# Fitting an antibody to a GlcG/HbpS family protein

How can a binder cover a surface where acidic and basic side chains lie among hydrophobic ones? Burying a polar group costs it its water, so shape and polar partners must be matched together. That is the problem posed by this site on a GlcG/HbpS family heme-binding protein from Streptomyces lunaelactis.

The target sequence is: MSINLDTAQTMVERARARAVAIGVPMNIAVVDGGGHLLAFARMDGAILGSIDIALAKAKTSILFNGASENLWEFCKPGGPAPATEYTNGGLIPYAGGLPVHDDNDTLIGAIGISGGMPVQDGEVARIAFGKEAR

The starting antibody Fv is: VH: EVQLVESGGGLVQPGRSLTLSCGASGFTFSKYAMHWVRQAPGKGLEWVSGINPRGGFAGYADSVKGRFIISRDNAKNSLYLHMRSLTAEDTALYYCAKTYHDNDSLMSALAYWGQGTLVTVSS VL: QSVLTQPPSVSAAPGQKVAISCSGSTSKEGGLSISWYQQFPGTAPKLLLYDVNDRASGIPDRFSGSKSGTSATLGITGLQTGDEAVYFCSTWDHSLKTWLFGGGTKLTVL

Backbone model:
Amino acid sequence: MSINLDTAQTMVERARARAVAIGVPMNIAVVDGGGHLLAFARMDGAILGSIDIALAKAKTSILFNGASENLWEFCKPGGPAPATEYTNGGLIPYAGGLPVHDDNDTLIGAIGISGGMPVQDGEVARIAFGKEAR
Amino acid sequence: EVQLVESGGGLVQPGRSLTLSCGASGFTFSKYAMHWVRQAPGKGLEWVSGINPRGGFAGYADSVKGRFIISRDNAKNSLYLHMRSLTAEDTALYYCAKTYHDNDSLMSALAYWGQGTLVTVSS
Amino acid sequence: QSVLTQPPSVSAAPGQKVAISCSGSTSKEGGLSISWYQQFPGTAPKLLLYDVNDRASGIPDRFSGSKSGTSATLGITGLQTGDEAVYFCSTWDHSLKTWLFGGGTKLTVL
């Protein structure tokens, strides 16, 4: 099962609106359950180097079924899995990537946000999910 | 409706252990990060710990790090807090709380709270 | 150690408005996760606002929030005697990776 385009575009617009509100231009990527790009936006003025970072944050989240920042505890200096971030063509072990699950807890996609500080990217990624689910 | 019911509180001696439970209903438990927040009698709120939806990542306040372990059992819709080496400073009403957003982030606001379970640490 | 500072108490008459401040040192790139909770005596806290100015389900628009720098404000208009409660601000501290709560502000409506 994969996230559909309508949902992906809704997530991109929520992220873009929040990035506008905080004044930080960002790159926003949504990948499907297979890790393939489904939707992308580059805000005017966003740092070009963060295009690939946004994509890699989404990739990290889909491949590890978790927030991209969760990987840091494993690959940081002194962690149990050094150099993990160099695998899979490059992973990003800091904030801005979040997995998307359906109502059955099935991994169906991921979002990746980059362009500000990692903590800003992570907060924007969180807001892309919208409000309380019923 | 969302319901969160804490249990397992009580009177314990300093240095002892206690496990709190929180039973959840009215929402898809496995989609939400869950938290413990405590409030000492007559005092403000203090965040204790949080755990992501699948249980792979947990955070702890400095005051409890190394002594408390948060866990969850998504098949049982249950959240746990295992507390070891309790001191008088751990005396508080312990709330279970559900985040507002259904994502993997601990940074989401705490939308629903239970009524709490009281832990008293006294000799 | 990060601290969110709130005035200990505020008061105003029914029908008037109040502002409750919340100030403190947080990461300047954070602060998007500012939230406000209402707590009546003997009850659990209730979420009013999240992400600075988004209202939780069922919260009327006379509750509003704003942020400037590292300072946040809860505004309440059309005060009612039923608004008398303790109000807590909260934010995620990205350095500590914890939620921080302010000390609470007791609102008296007289």

All structures and binding outcomes here are computed predictions, with no affinity measurements behind them. Residues are numbered sequentially along each chain, not by an antibody scheme. Each variant is built on the running best and compared with it.

## The flanks of the site

Does heavy-chain Arg54Tyr + heavy-chain Ser108Val + light-chain His94Ile sacrifice binding strength? Yes, it is predicted to. In the starting design, Arg54 lies against target Asn65 and hydrogen-bonds to target His101, Ser108 grazes target Arg126, and His94 touches target Val119 while hydrogen-bonding to target Glu123. The more hydrophobic variant cannot be placed reliably. Lost hydrogen bonds may be the reason, but no single swap can be blamed.

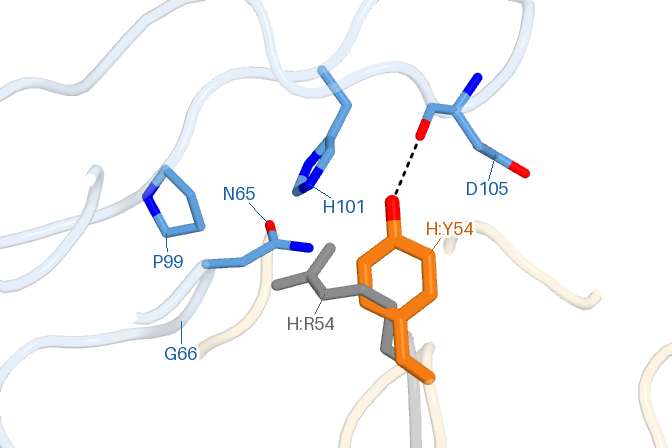
Heavy-chain Arg54Tyr near target Asn65, His101 and Asp105, with the old side chain gray, the new one orange and target residues blue. Each close-up shows one of several predicted models, with close polar atoms joined by dashes; some don't hold up in repeat predictions, and the text doesn't count them.

Is heavy-chain Lys31Arg likely to strengthen binding? No, the prediction is about neutral. Both side chains form a salt bridge with target Asp103. Arginine loses lysine's packing against that residue and sits near the like charge of target Arg134, so it seems to offer nothing extra. Lysine stays.

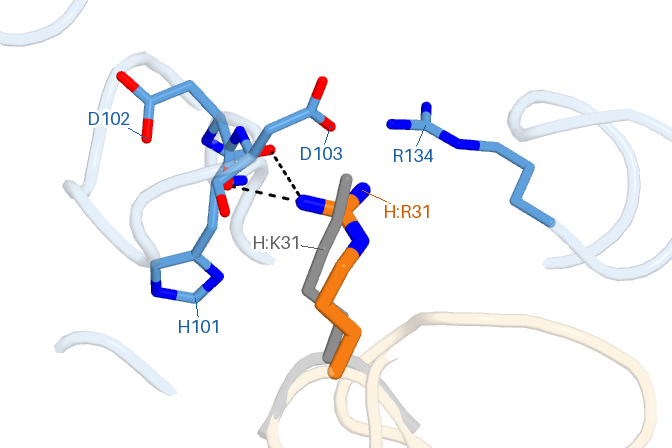
Heavy-chain Lys31Arg with target Asp103 and Arg134.

Can the light-chain Glu29Arg variant out-bind the running best? No, it is predicted to fall short. Glu29 rests against target Met117, Val119 and Gln120, while the arginine variant has no dependable binding geometry. No salt bridge is at stake, so the longer side chain or reversed charge may simply suit this uncharged patch poorly.

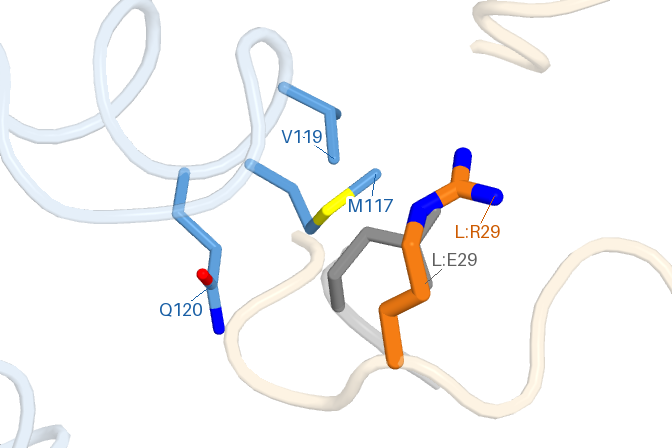
Light-chain Glu29Arg with target Met117, Val119 and Gln120.

## The heavy-chain loops and their surroundings

What does heavy-chain Asp104Tyr do to complex formation? It is predicted to disfavor it. Asp104, in CDR-H3, nestles against target Gly66 and Pro99 and hydrogen-bonds to target Asn70 and the backbone of target Ala67. With tyrosine, the arrangement becomes uncertain. A large ring probably cannot reproduce the close polar fit of a short carboxylate.

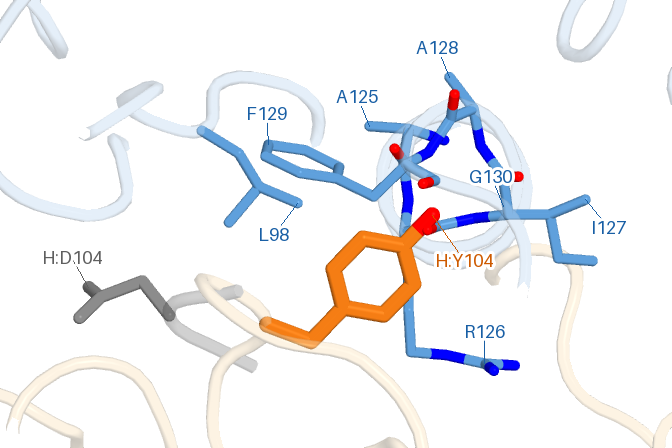
Heavy-chain Asp104Tyr, with the variant laid onto the earlier design's pose, near target Leu98, Arg126 and Phe129.

Does heavy-chain Asn103Gln give up binding strength? Yes, the modelled binding is weaker. Asn103 fits against target Leu98 and Phe129, and the glutamine variant finds no convincing placement. The amide is retained and only a methylene is added, which suggests that there is little room for length here.

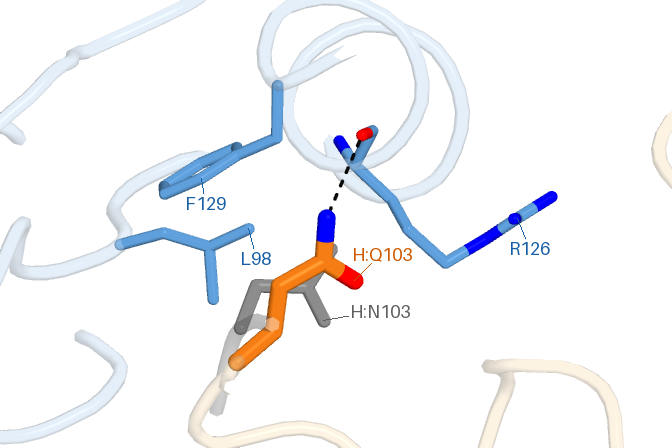
Heavy-chain Asn103Gln with target Leu98, Arg126 and Phe129.

Is heavy-chain Tyr32Glu likely to tighten binding? No, it is expected to make little difference. Tyr32 only brushes target Ala133, and glutamate makes no lasting contact. Heavy-chain Tyr100 loses its packing on target Lys131, as does heavy-chain His101 on target Arg126, so these contacts appear dispensable. The swap is not kept.

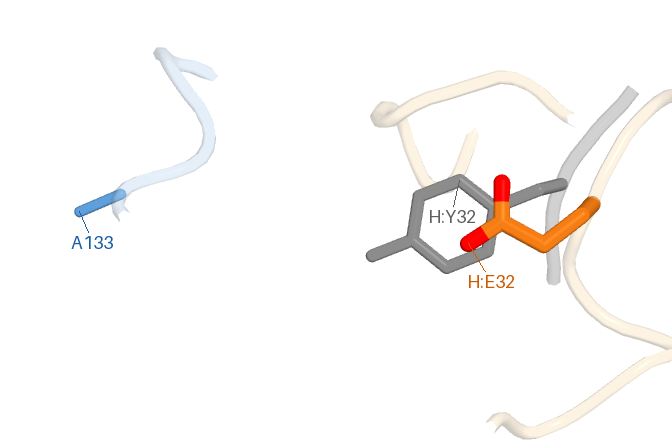
Heavy-chain Tyr32Glu beside target Ala133.

Can heavy-chain Ser30Ala out-bind the running best? No, its predicted binding is poorer. Ser30 has only a glancing contact with target Asp105, yet removing its hydroxyl leaves the complex poorly defined. The contacts do not explain this result.

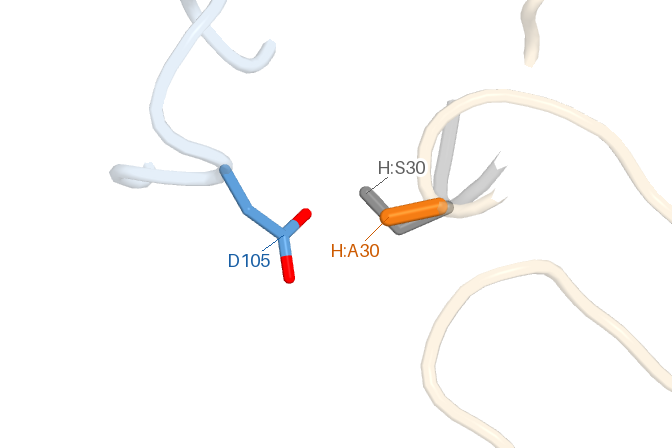
Heavy-chain Ser30Ala beside target Asp105.

## Along the target's helices

How does heavy-chain Phe57Asn + heavy-chain Met107Lys + light-chain Asp51Trp affect complex formation? The prediction is unfavorable. Phe57 lies on target Asn70, Met107 lies on target Gly122, and Asp51 pairs with target Arg126 while touching target Ile127. The variant yields no trustworthy pose. It removes a ring, adds a charge at a packed position and puts bulk in place of a salt bridge, and these effects cannot be separated.

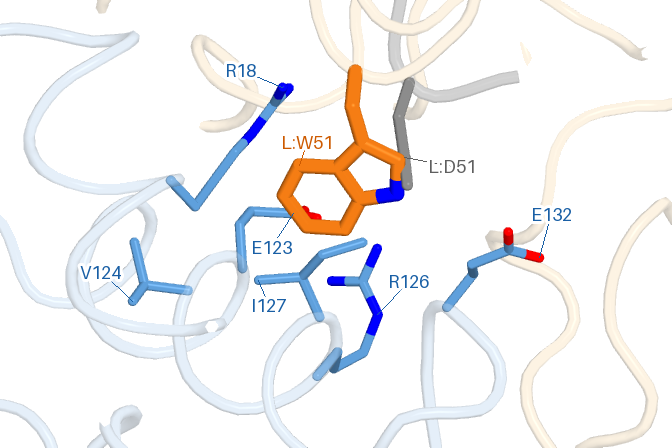
Light-chain Asp51Trp with target Arg18, Glu123, Arg126 and Ile127.

Does light-chain Lys97Arg sacrifice binding strength? No, predicted strength improves, and this variant becomes the running best. The lysine in CDR-L3 has no steady partner. Arginine forms a salt bridge with target Glu73, hydrogen-bonds to the backbone of target Glu69, and packs against target Trp72 and Glu73. Its broad, flat guanidinium group probably suits this mixture of oxygen atoms and aromatic surface.

Other contacts shift too. Heavy-chain Met107 moves from target Gly122 to Glu69, while light-chain Leu32 and Asp51 lose their packing on target Glu123 and Ile127, respectively.

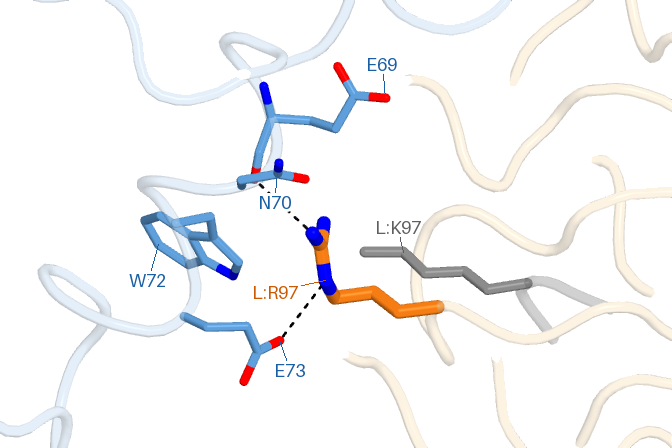
Light-chain Lys97Arg with target Glu69, Asn70, Trp72 and Glu73.

Is heavy-chain Phe57Asp likely to strengthen binding? No, it is predicted to weaken it greatly. In the running best, Phe57 covers target Asn70 and Glu73, but the aspartate variant cannot be positioned with confidence. Losing the ring's broad surface and bringing a negative charge toward a glutamate are both plausible costs.

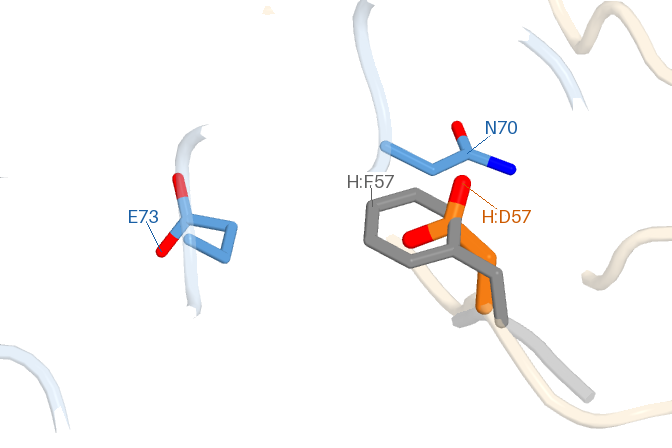
Heavy-chain Phe57Asp with target Asn70 and Glu73.

Can heavy-chain Asn103Lys + heavy-chain Met107Tyr + light-chain Ser57Met out-bind the running best? No, it is predicted to fall far short. Before the swaps, Asn103 sits against target Leu98 and Phe129, Met107 meets target Glu69, and Ser57 has no regular contact. Afterward, no reliable complex emerges. A long, charged lysine at position 103 would fit the earlier hint of limited room, although the other swaps may contribute.

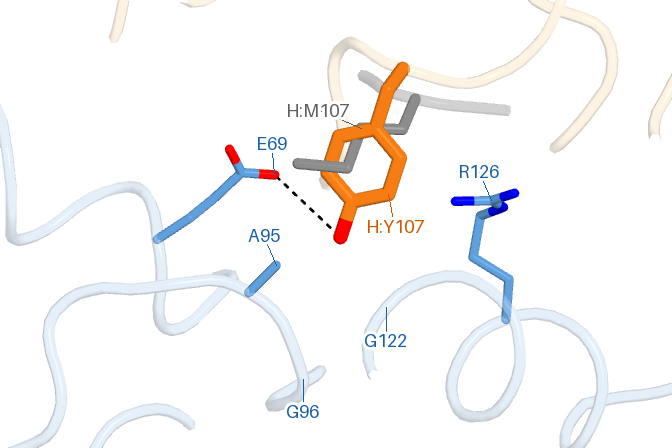
Heavy-chain Met107Tyr with target Glu69, Ala95, Gly122 and Arg126.

## The rim of the interface

What happens to complex formation with heavy-chain Arg54Glu + light-chain Glu29Ser + light-chain Gly31Gln? It is predicted to be strongly disfavored. Arg54 now touches target His101 and holds target Asp105 through a salt bridge and a backbone hydrogen bond. Glu29 rests on target Met117, and Gly31 has no steady partner. The variant's placement is unresolved. Glutamate could repel target Asp105, but that swap is not tested alone.

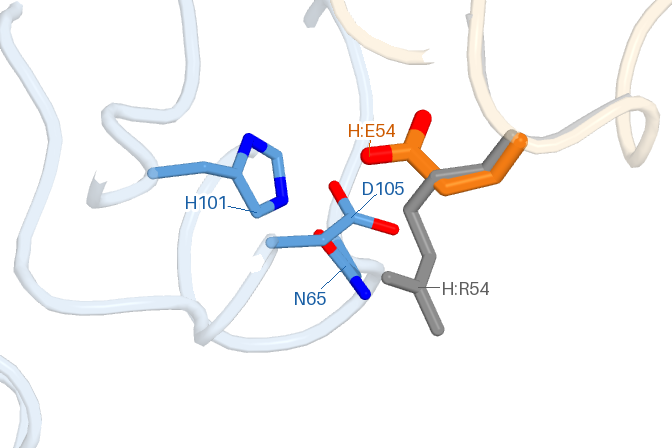
Heavy-chain Arg54Glu, with the variant laid onto the earlier design's pose, near target Asn65, His101 and Asp105.

Does light-chain Gly31Leu cost binding strength? No, computed binding improves, and the swap is carried forward. Neither glycine nor leucine keeps a contact with the target. Nearby, light-chain Glu29 gains packing on target Val119, while heavy-chain Arg54 loses its hydrogen bond to the backbone of target Asp105. Replacing a flexible glycine might steady CDR-L1, though the contacts alone do not account for the gain.

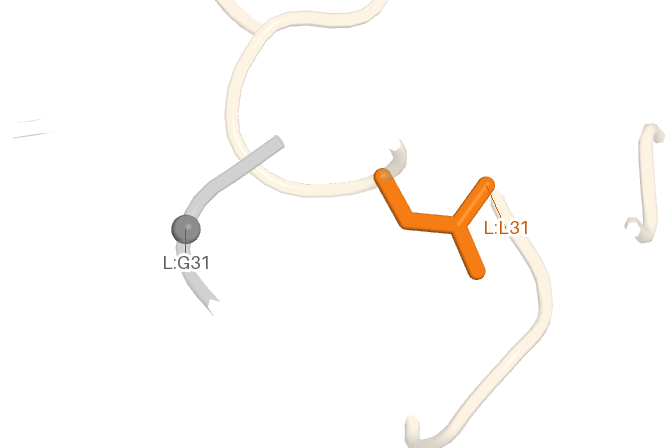
Light-chain Gly31Leu, with the old binder laid onto the new pose and no target residue close enough to draw.

## Around the target's Val119 and Arg126

Is heavy-chain Gly56Ser + heavy-chain Ser108Asp + light-chain His94Asp likely to strengthen binding? Yes, by prediction, and all three swaps join the running best. Gly56 and His94 have no steady contacts by this stage, whereas Ser56 grazes target Asn65 and Asp94 grazes target Pro118 and Val119. Asp108 packs against target Arg126, which serine only brushes. Opposite charges may help there, although no salt bridge is seen.

Heavy-chain Met107 gains packing on target Val119, and light-chain Leu32 on target Met117. Heavy-chain Lys31, Tyr100 and His101 lose packing on target Asp103, Lys131 and Arg126, respectively. The credit belongs to the combination.

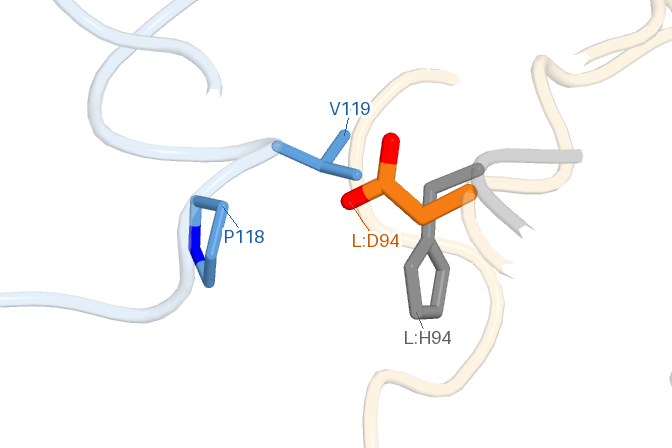
Light-chain His94Asp with target Pro118 and Val119.

Can heavy-chain Asn103Val out-bind the running best? No, the two are predicted to roughly tie. Valine keeps the contact with target Phe129 and trades target Leu98 for Arg126. Heavy-chain Asp104 loses its packing on target Gly66 and its hydrogen bond to the backbone of target Ala67, and heavy-chain Tyr100 loses packing on target Glu132. Since valine is tolerated and glutamine is not, compactness seems to matter more than the amide. Asparagine stays.

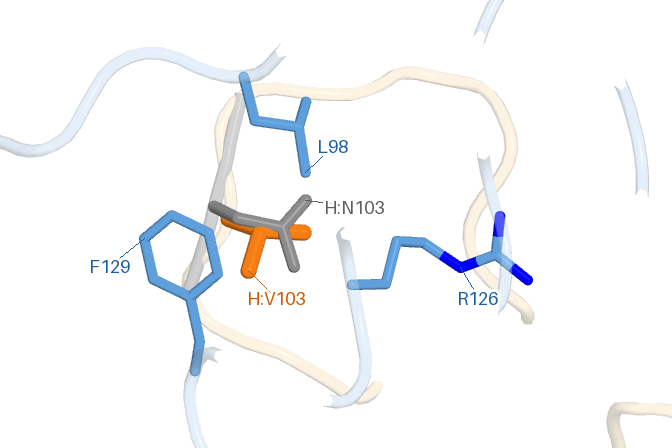
Heavy-chain Asn103Val with target Leu98, Arg126 and Phe129.

How does light-chain Trp92Leu affect complex formation? It is predicted to hinder it. Both side chains only skim target Val119. Light-chain Leu32 loses packing on target Gln120, while heavy-chain Asp104 gains some on target Ala67. The direct contact explains little, so the tryptophan may instead support neighboring loops.

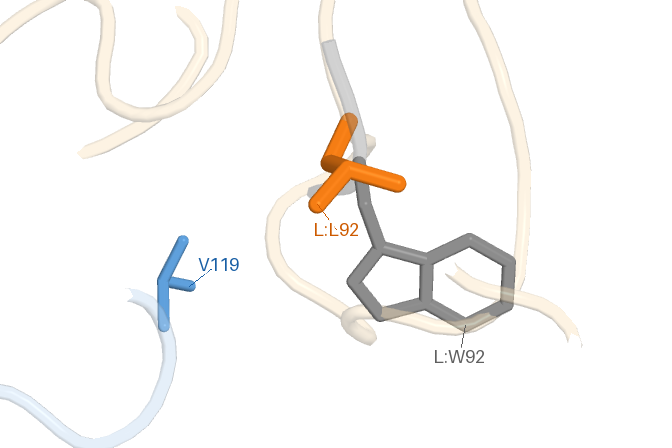
Light-chain Trp92Leu beside target Val119.

Does light-chain Asp51Ser sacrifice binding strength? No, predicted strength is about preserved. Asp51 forms salt bridges with target Arg18 and Arg126, but also presses against the like charge of target Glu123. Serine keeps the packing on Glu123 and gives up both attraction and repulsion, which may roughly cancel. The running best keeps aspartate.

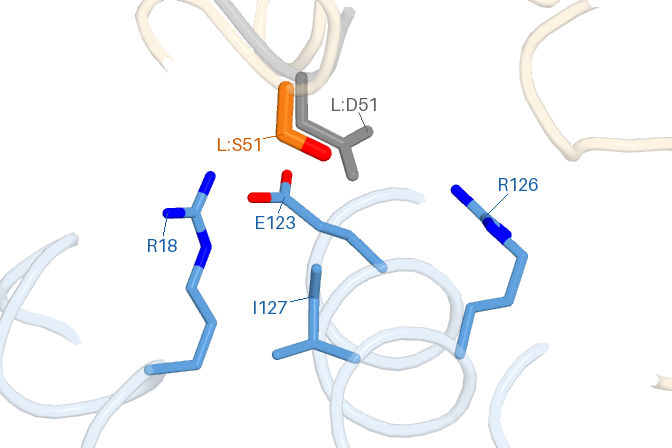
Light-chain Asp51Ser with target Arg18, Glu123, Arg126 and Ile127.

## What the target wants from a binder

The best design overall carries heavy-chain Gly56Ser + Ser108Asp and light-chain Gly31Leu + His94Asp + Lys97Arg. It is predicted to bind far better than the start, with a confidently modelled interface.

Its sequence is: VH: EVQLVESGGGLVQPGRSLTLSCGASGFTFSKYAMHWVRQAPGKGLEWVSGINPRGSFAGYADSVKGRFIISRDNAKNSLYLHMRSLTAEDTALYYCAKTYHDNDSLMDALAYWGQGTLVTVSS VL: QSVLTQPPSVSAAPGQKVAISCSGSTSKEGLLSISWYQQFPGTAPKLLLYDVNDRASGIPDRFSGSKSGTSATLGITGLQTGDEAVYFCSTWDDSLRTWLFGGGTKLTVL

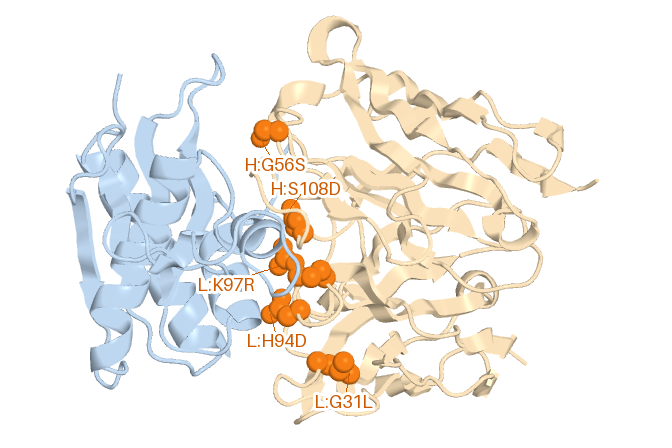
The final complex, with the target pale blue, the binder pale orange and side chains that differ from the start as orange spheres.

On the heavy chain, the predictions favor a compact residue at 103 against target Leu98 and Phe129, aspartate at 104 to hydrogen-bond with target Ala67 and Asn70, and phenylalanine at 57 over target Asn70, Glu73 and Phe74. Either lysine or arginine at 31 can pair with target Asp103. Arg54 and Met107 also carry contacts, though they are only ever replaced alongside other swaps.

On the light chain, they favor arginine at 97 beside target Glu69, Trp72 and Glu73, glutamate at 29 against target Met117, and leucine over glycine at 31. Position 51, among mixed charges, accepts aspartate or serine. Heavy-chain Ser56 and Asp108 and light-chain Asp94 are supported only as a set.

The predictions argue against longer side chains at heavy-chain 103, a bulky ring at heavy-chain 104, an acid at heavy-chain 57 and arginine at light-chain 29. They also favor keeping heavy-chain Ser30 and light-chain Trp92, whose replacement is costly in the models even though they hardly meet the target.